# Substitutions in a minibinder against a zinc metallohydrolase lipoprotein

The target was the substrate import-associated zinc metallohydrolase lipoprotein.

Target sequence: MKILKQYRTLLFVAGILTFAACANDDQLGESQLDYTQPEKTALDNWIATNYLNPYNINAQYRWNQNTVDNSRFLFPPMVESVQPALEVVKQIWLDSYTTVGGYDFVKKIAPREIVLVGGVNSNSNGTRTLGIADSGQRITLFEVDYLDTNNRANVTEFIHTIQHEYVHILNQNKPFDEQAWQKISPGDYTGTWHLEVLQNSRNLGFVTNYARNNIIEDFAETASTILTSSKAEYAAILNSITNPIGKAKLQQKEAMVVQYYKDAFNIDFYALRDEAEKNTTIVVNN

Starting binder sequence: MYEVPVPKFDAEYYLQLFLAEMGDISPEQAEASLYIIRKYPPEKADKIVKLMKEFFEKYKNLSGEEMLEEFEKSEYLKRLEEIRKE

Predicted complex (target, then binder):
């Protein structure tokens, strides 16, 4: 009966989704991985010119399913998704840090790898993972196939991820003052942040619900939210906070992020925010 | 690490969990299944995945061939076609 159970799921899923596909008259191509021929060669040269040669960043969009956790069913991006995503990442994140922080800074501290994943990385608790920073060397970006480069809100959400993950790489190079940070919101961190109401978290001094996960994510979320906001947008977030203690805590966290960028890297954090905002506008108007 | 709640891609999230729970689908079939679901608007995709789970739970004691035969004769095929046409 073990043999019958093994084929049951395969036949059932294949059968039902075949019926789901038929009504659309779309041709179900073979695997999206089969679109790799001439565009991969031109794409590989573009990646070398824009990432590998100037920054020693290996942007990987081809990878082996044997190195992926099969329980999550993670796949490489569709080939046509790759260059638009890497253009957005370069123009908004990489170029902004280069302009404001300097080329030598970025070359020294950039991740050695950027790994692209096409689809969703699902967690069983009702969350999904948009990005991972590993050992200061790799950033993995998920949901690459869902990027719409003409949609500012969607681009901003996508860029928020790499802004957030790069803060972890910066922190691993030069730590922020964790003990001072810990004293701002003691007792208000929670592993169930995904169940919280945003306004309540902001009233406790957290810019997002995810910032409540721990102090490391709090710092990265605070920095990345500011870096993906205009001056007016972040001011609007602060002005929406009805608890003056929570507002003061967020203002203190902002001040610590600003000082960290100046002390650790001699970077004007607000100049970086303004450059990222400018570059976002350029990207979405192309 | 950066995580968010699941609102934007509900159907792909639940399909991934469903496929993982079943445990015997090939990587190529999983990819094809996820690709099909992405082509639908989120509300339709969610209905399709819920319909698949409902059918599987009701008929999980059948062989795969018997499940397919039962699905083709069943109200579930009609319901799937109705969801697609909405």
């Amino acid at each position: 009966m073990k043999i019958l159970k093994q084929y049951r799921t395969l036949l059932f899923v294949a059968g039902i989704l075949t019926f789901a596909a038929c009504a659309n008259d779309d041709q179900l191509g073979e695997s999206q991985l089969d679109y790799t021929q001439p565009e991969k060669t031109a794409l590989d040269n573009w990646i070398a010119t824009n990432y590998l040669n100037p920054y020693n960043i290996n942007a990987q969009y081809r990878w082996n399913q044997n190195t992926v956790d099969n329980s999550r069913f993670l796949f490489p991006p569709m080939v046509e998704s790759v260059q638009p995503a890497l253009e957005v990442v370069k123009q908004i994140w990489l170029d902004s840090y280069t302009t404001v922080g300097g080329y030598d800074f970025v070359k020294k501290i950039a991740p050695r790898e950027i790994v692209l994943v096409g689809g969703v990385n699902s967690n069983s608790n009702g969350t999904r993972t948009l990005g991972i920073a590993d050992s200061g060397q790799r950033i993995t970006l998920f949901e690459v196939d869902y990027l719409d480069t003409n949609n500012r809100a969607n681009v901003t959400e996508f860029i928020h991820t790499i802004q957030h993950e790069y803060v972890h790489i910066l922190n691993q190079n030069k730590p922020f003052d964790e003990q001072a940070w810990q004293k701002i919101s003691p007792g208000d961190y929670t592993g169930t942040w995904h169940l919280e109401v945003l306004q309540n978290s902001r009233n406790l001094g957290f810019v997002t619900n995810y910032a409540r996960n721990n102090i490391i994510e709090d710092f990265a979320e605070t920095a990345s939210t500011i870096l993906t906001s205009s001056k007016a947008e972040y001011a609007a977030i602060l002005n929406s906070i009805t608890n003056p203690i929570g507002k003061a805590k967020l203002q203190q966290k902002e001040a610590m992020v600003v000082q960290y960028y100046k002390d650790a890297f001699n970077i004007d954090f607000y100049a970086l925010r303004d450059e990222a905002e400018k570059n976002t506008t350029i990207v979405v108007n192309n | 690490m950066y995580e968010v709640p699941v609102p934007k891609f509900d159907a792909e999230y639940y399909l991934q969990l469903f496929l993982a729970e079943m445990g015997d689908i090939s990587p190529e079939q999983a990819e094809a299944s996820l690709y099909i679901i992405r082509k639908y608007p989120p509300e339709k995709a969610d209905k399709i995945v819920k319909l698949m789970k409902e059918f599987f739970e009701k008929y999980k004691n059948l062989s795969g061939e018997e499940m397919l035969e039962e699905f083709e004769k069943s109200e579930y095929l009609k319901r799937l076609e109705e969801i697609r046409k909405e």

All structures and effects on binding described here came from computation, and none was measured.

Candidate 1. E12V, in the binder's first helix, was predicted to diminish binding relative to the starting design, the first incumbent. Glu12 had lain against target Val120 and Tyr146, hydrogen bonding to the backbone of the former and the side chain of the latter. The variant could not be placed reliably on the target, possibly because a valine side chain can make neither bond.

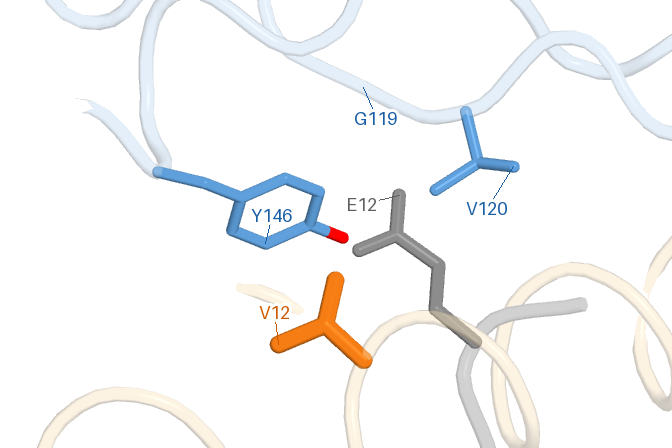
E12V beside target Gly119, Val120 and Tyr146, with the old side chain gray, the new one orange and target residues blue. Each close-up shows one of several predicted models, with close polar atoms joined by dashes; the discussion ignores those that don't recur across predictions.

Candidate 2. In the second helix, E31N was expected to reduce affinity. Binder Glu31 had hydrogen bonded to target Ser31 and rested against target Phe75. No dependable binding mode emerged with asparagine, which is polar but may have lacked the necessary reach or charge.

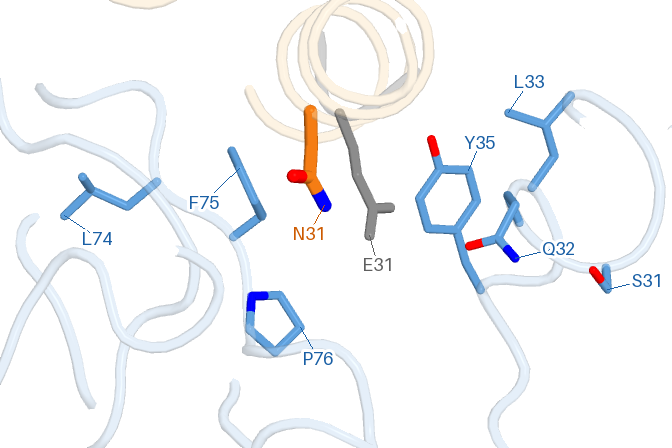
E31N with target Ser31, Gln32 and Phe75.

Candidate 3. K39R, also in the second helix, was predicted to be neutral and was not retained. Lys39 had only grazed target Asn24 and Asp26, and arginine similarly brushed target Asp26 and Gln27. Although some packing shifted elsewhere, exchanging positive side chains at this peripheral site apparently mattered little.

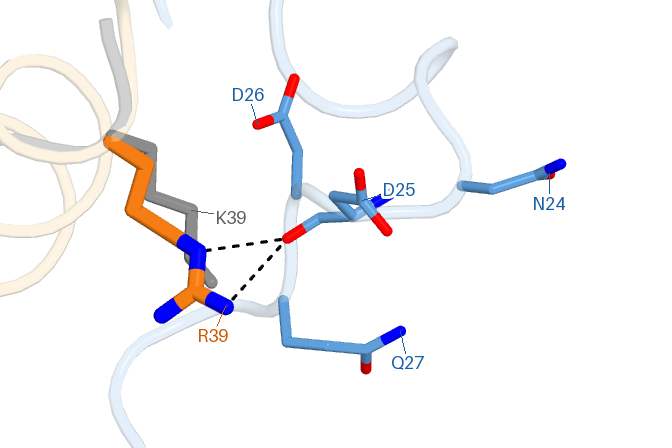
K39R near target Asn24, Asp26 and Gln27.

Candidate 4. The substitution E31V was predicted to be deleterious. Valine could not reproduce the glutamate's hydrogen bond to target Ser31, and the modelled complex was uncertain. Together with the asparagine variant, this suggested that binder position 31 preferred a longer, acidic side chain.

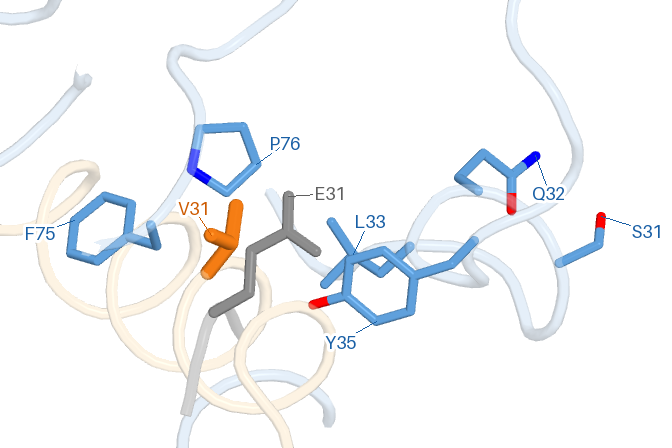
E31V among target Ser31, Leu33 and Phe75.

Candidate 5. A20S, in the first helix, was expected to leave affinity about the same. Ala20 had scarcely reached target Ser71 and Phe73, whereas serine packed against both, and binder Glu3 gained a hydrogen bond to target Asn123. The added contacts brought no clear advantage, so the incumbent stood.

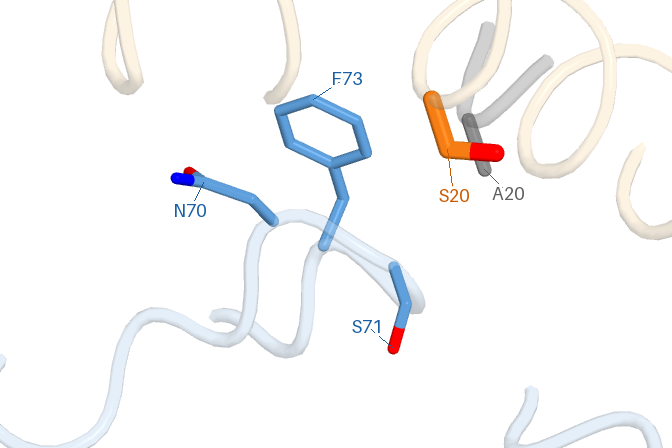
A20S beside target Asn70, Ser71 and Phe73.

Candidate 6. Q29Y was predicted to diminish binding. Gln29, in the binder's second helix, had leaned on Leu10 in the target's N-terminal helix. A rigid aromatic ring may have been harder to accommodate there, but no trustworthy structure was available to show it.

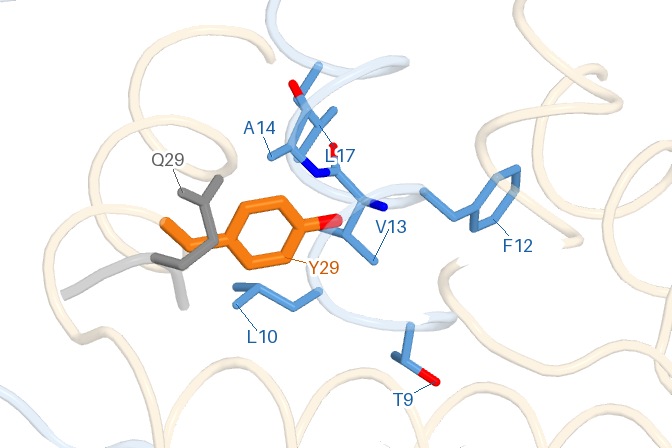
Q29Y laid onto the earlier design's pose, near target Thr9, Leu10 and Val13.

Candidate 7. Together, P27V and R84W were expected to reduce affinity. Pro27, in the second helix, had made marginal contact with target Phe75, while Arg84, in the fifth, had hydrogen bonded to the backbone of target Phe19. The variant's placement was unresolved, and neither substitution could be blamed individually.

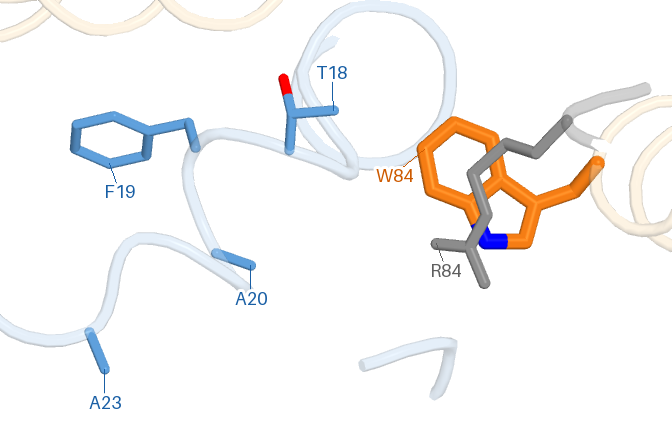
R84W with target Phe19, Ala20 and Ala23.

Candidate 8. D24V, in the loop after the first helix, was predicted to be deleterious. Asp24 had touched target Gln6 and Thr9 and hydrogen bonded to the latter. Removing the polar partner of that threonine was a plausible cause, although the variant's own contacts could not be established.

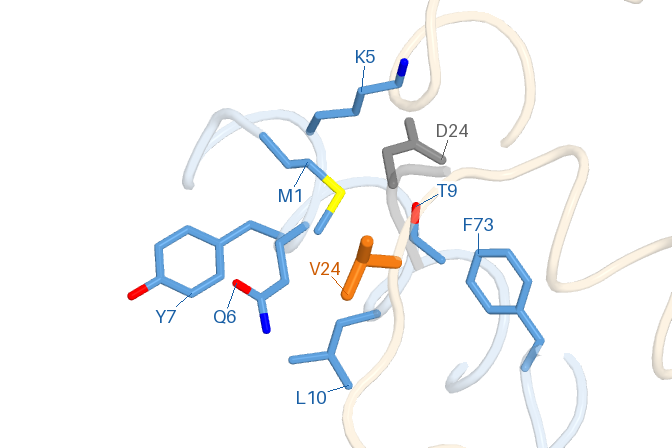
D24V near target Gln6, Thr9 and Leu10.

Candidate 9. The combination of Y2R and A20E was predicted to boost binding. In the binder's N-terminal strand, Arg2 preserved the tyrosine's backbone pairing with target Leu130 and Gly131. It gave up packing on target Leu130 and Tyr210 but formed salt bridges with Glu157 and Glu221 and hydrogen bonds with His160 and Thr161, as suits a long cation in an acidic pocket. Binder Glu20, reaching farther than alanine, formed a salt bridge with target Arg72 and a hydrogen bond to the backbone of target Phe73. This comparison could not apportion the gain, and both substitutions entered the new incumbent.

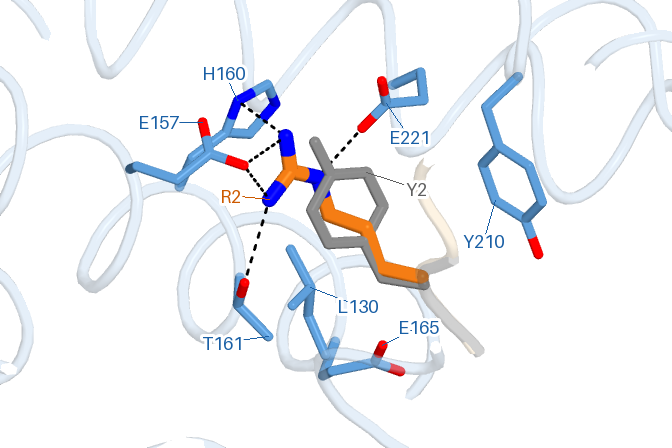
Y2R among target Glu157, His160, Thr161 and Glu221.

Candidate 10. R84L was predicted to be beneficial and was carried forward. The arginine's hydrogen bond to the backbone of target Phe19 disappeared, and leucine found no consistent partner, while the backbone of binder Leu62 gained a bond to target Arg8. Leucine may have suited the nearby hydrophobic target helix, but the contacts did not clearly explain the gain.

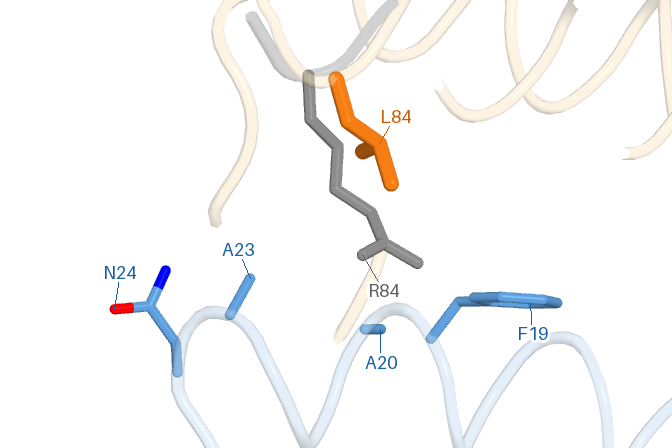
R84L beside target Phe19, Ala20 and Ala23.

Candidate 11. The reversion R2Y was expected to reduce affinity. Tyrosine kept the strand pairing and recovered its packing on target Leu130 and Tyr210, but lost the salt bridges to target Glu157 and Glu221. Because binder Glu20 remained, this comparison showed that Arg2 made a predicted contribution of its own.

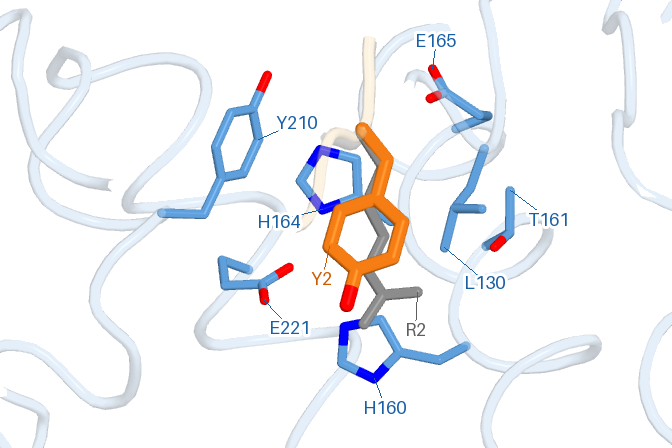
R2Y with target Leu130, His164, Tyr210 and Glu221.

Candidate 12. Farther along the strand, V4K was predicted to diminish binding. Val4 had packed against target Arg128 and Leu130. Lysine kept the backbone pairing and added a salt bridge to target Glu157, but no longer packed on Arg128. Among other losses, the bridge between binder Glu20 and target Arg72 also disappeared. The new charge pair apparently did not repay these costs.

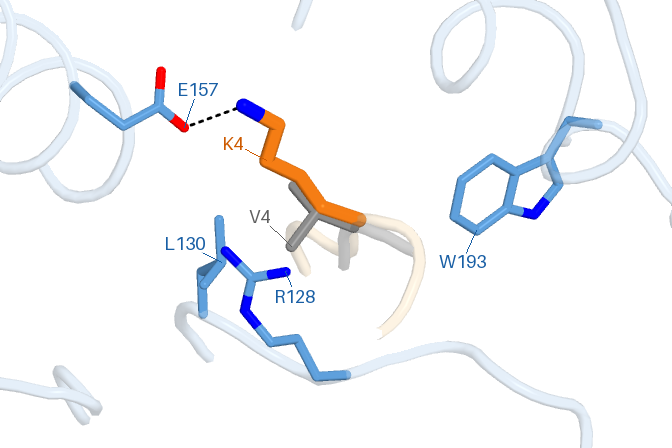
V4K near target Arg128, Leu130 and Glu157.

Candidate 13. L19T was predicted to be strongly deleterious. Leu19, in the first helix, had lain against the ring of target Phe73, and the threonine variant yielded no credible arrangement of the complex. Threonine is shorter, more polar and less favorable in helices, so it may have weakened both this hydrophobic contact and the helix presenting it.

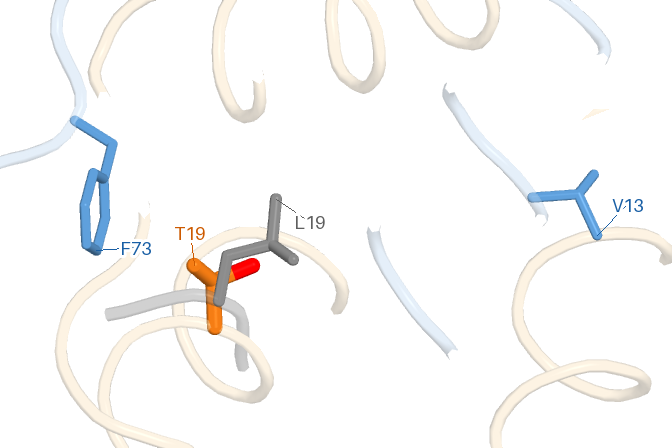
L19T with target Val13 and Phe73.

Candidate 14. With R2I, affinity was expected to fall sharply. The binder could no longer be positioned with confidence. Isoleucine offers neither arginine's charge for target Glu157 and Glu221 nor tyrosine's broad packing surface, which could explain why it fared worse than either.

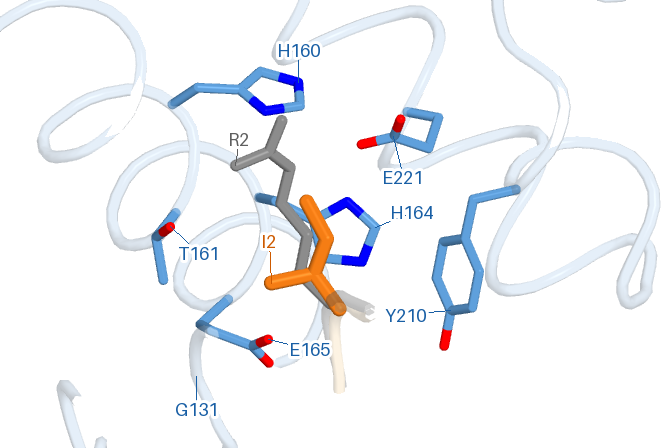
R2I among target His160, Thr161, His164 and Glu221.

Candidate 15. V4E paired with I25V was predicted to diminish binding. Binder Glu4 lost valine's packing on target Arg128 and brought a negative charge close to target Glu157 and Glu221. In the binder's loop, Val25 kept contact with target Phe73 but exchanged target Val13 for Thr9. Repulsion and lost packing at position 4 were plausible causes, though the two substitutions were not separated.

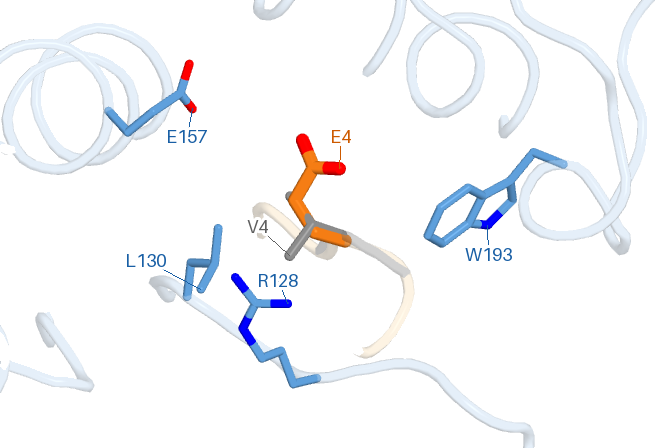
V4E beside target Arg128, Leu130 and Glu157.

Candidate 16. R2T and E28Y together were expected to reduce affinity greatly, and their complex could not be modelled reliably. Threonine could not supply the salt bridges of Arg2, while tyrosine replaced a second-helix glutamate that had touched target Leu33. Earlier results made position 2 a likely contributor, without excluding a cost at position 28.

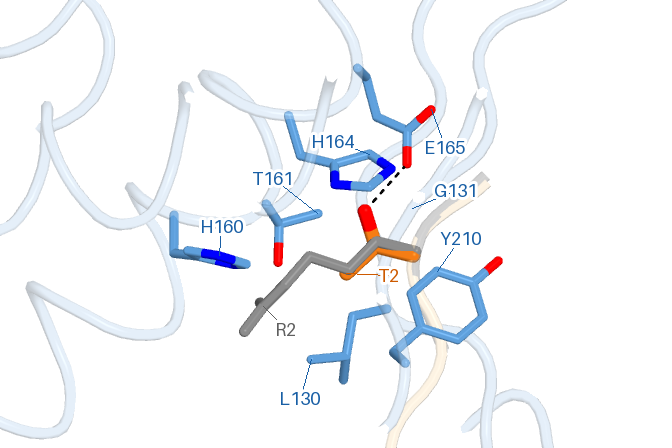
R2T with target Leu130, His160, Thr161 and His164.

Candidate 17. P7K, in the loop following the strand, was predicted to boost binding substantially and was retained. Like proline, lysine packed against target Arg128, although this put two positive charges close together. Binder Asp10 gained a salt bridge to that arginine and binder Tyr13 met target Gly126, while binder Glu3 lost hydrogen bonds to target Asn123 and Thr129. Lysine's own contacts did not explain the gain; removing proline's backbone constraint may have let the loop settle more favorably.

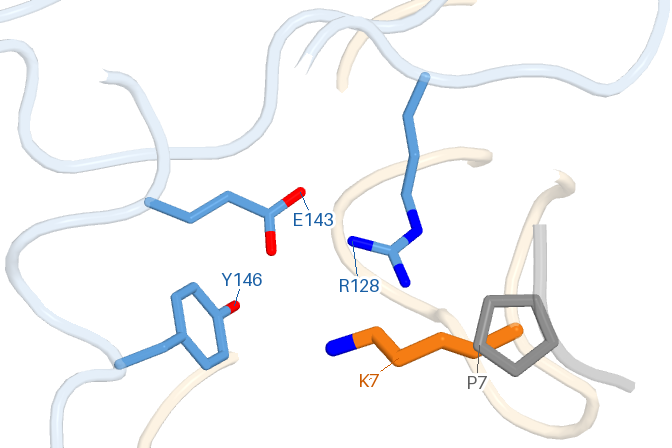
P7K near target Arg128, Glu143 and Tyr146.

Candidate 17 was the best design overall. It carried Y2R, P7K, A20E and R84L, had a confidently modelled interface, and was predicted to bind far better than the starting design.

Final binder sequence: MREVPVKKFDAEYYLQLFLEEMGDISPEQAEASLYIIRKYPPEKADKIVKLMKEFFEKYKNLSGEEMLEEFEKSEYLKRLEEILKE

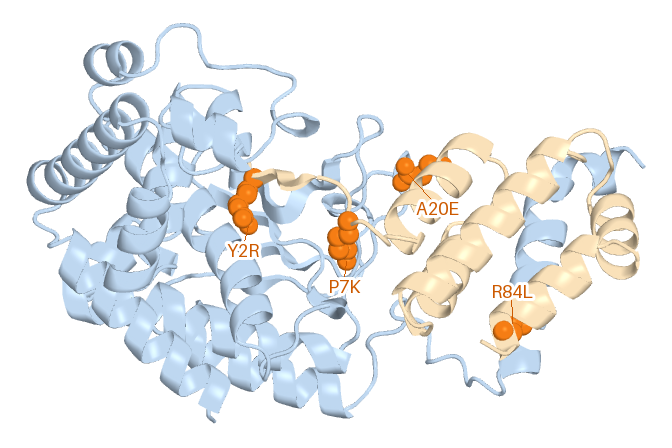
The final complex, with the target pale blue, the binder pale orange and side chains that differ from the start as orange spheres.

Against this target, the predictions favored a binder strand paired with the backbone of target Arg128, Leu130 and Gly131. Binder position 2 did best with arginine, which reached target Glu157 and Glu221, and position 4 with a compact, nonpolar valine. Lysine was strongly preferred to proline at position 7, and leucine was preferred to arginine at 84, both for uncertain reasons. Around target Phe73, the predictions favored hydrophobic leucine at binder position 19. Glutamate at 20 paired with target Arg72, although its benefit was never isolated.

The predictions also favored keeping the binder's polar Glu12, Asp24, Gln29 and Glu31. They argued against valine in place of those hydrogen-bonding acids, asparagine at 31, tyrosine at 29, a charge at 4 and, most strongly, threonine at 19 or a short, branched side chain at 2.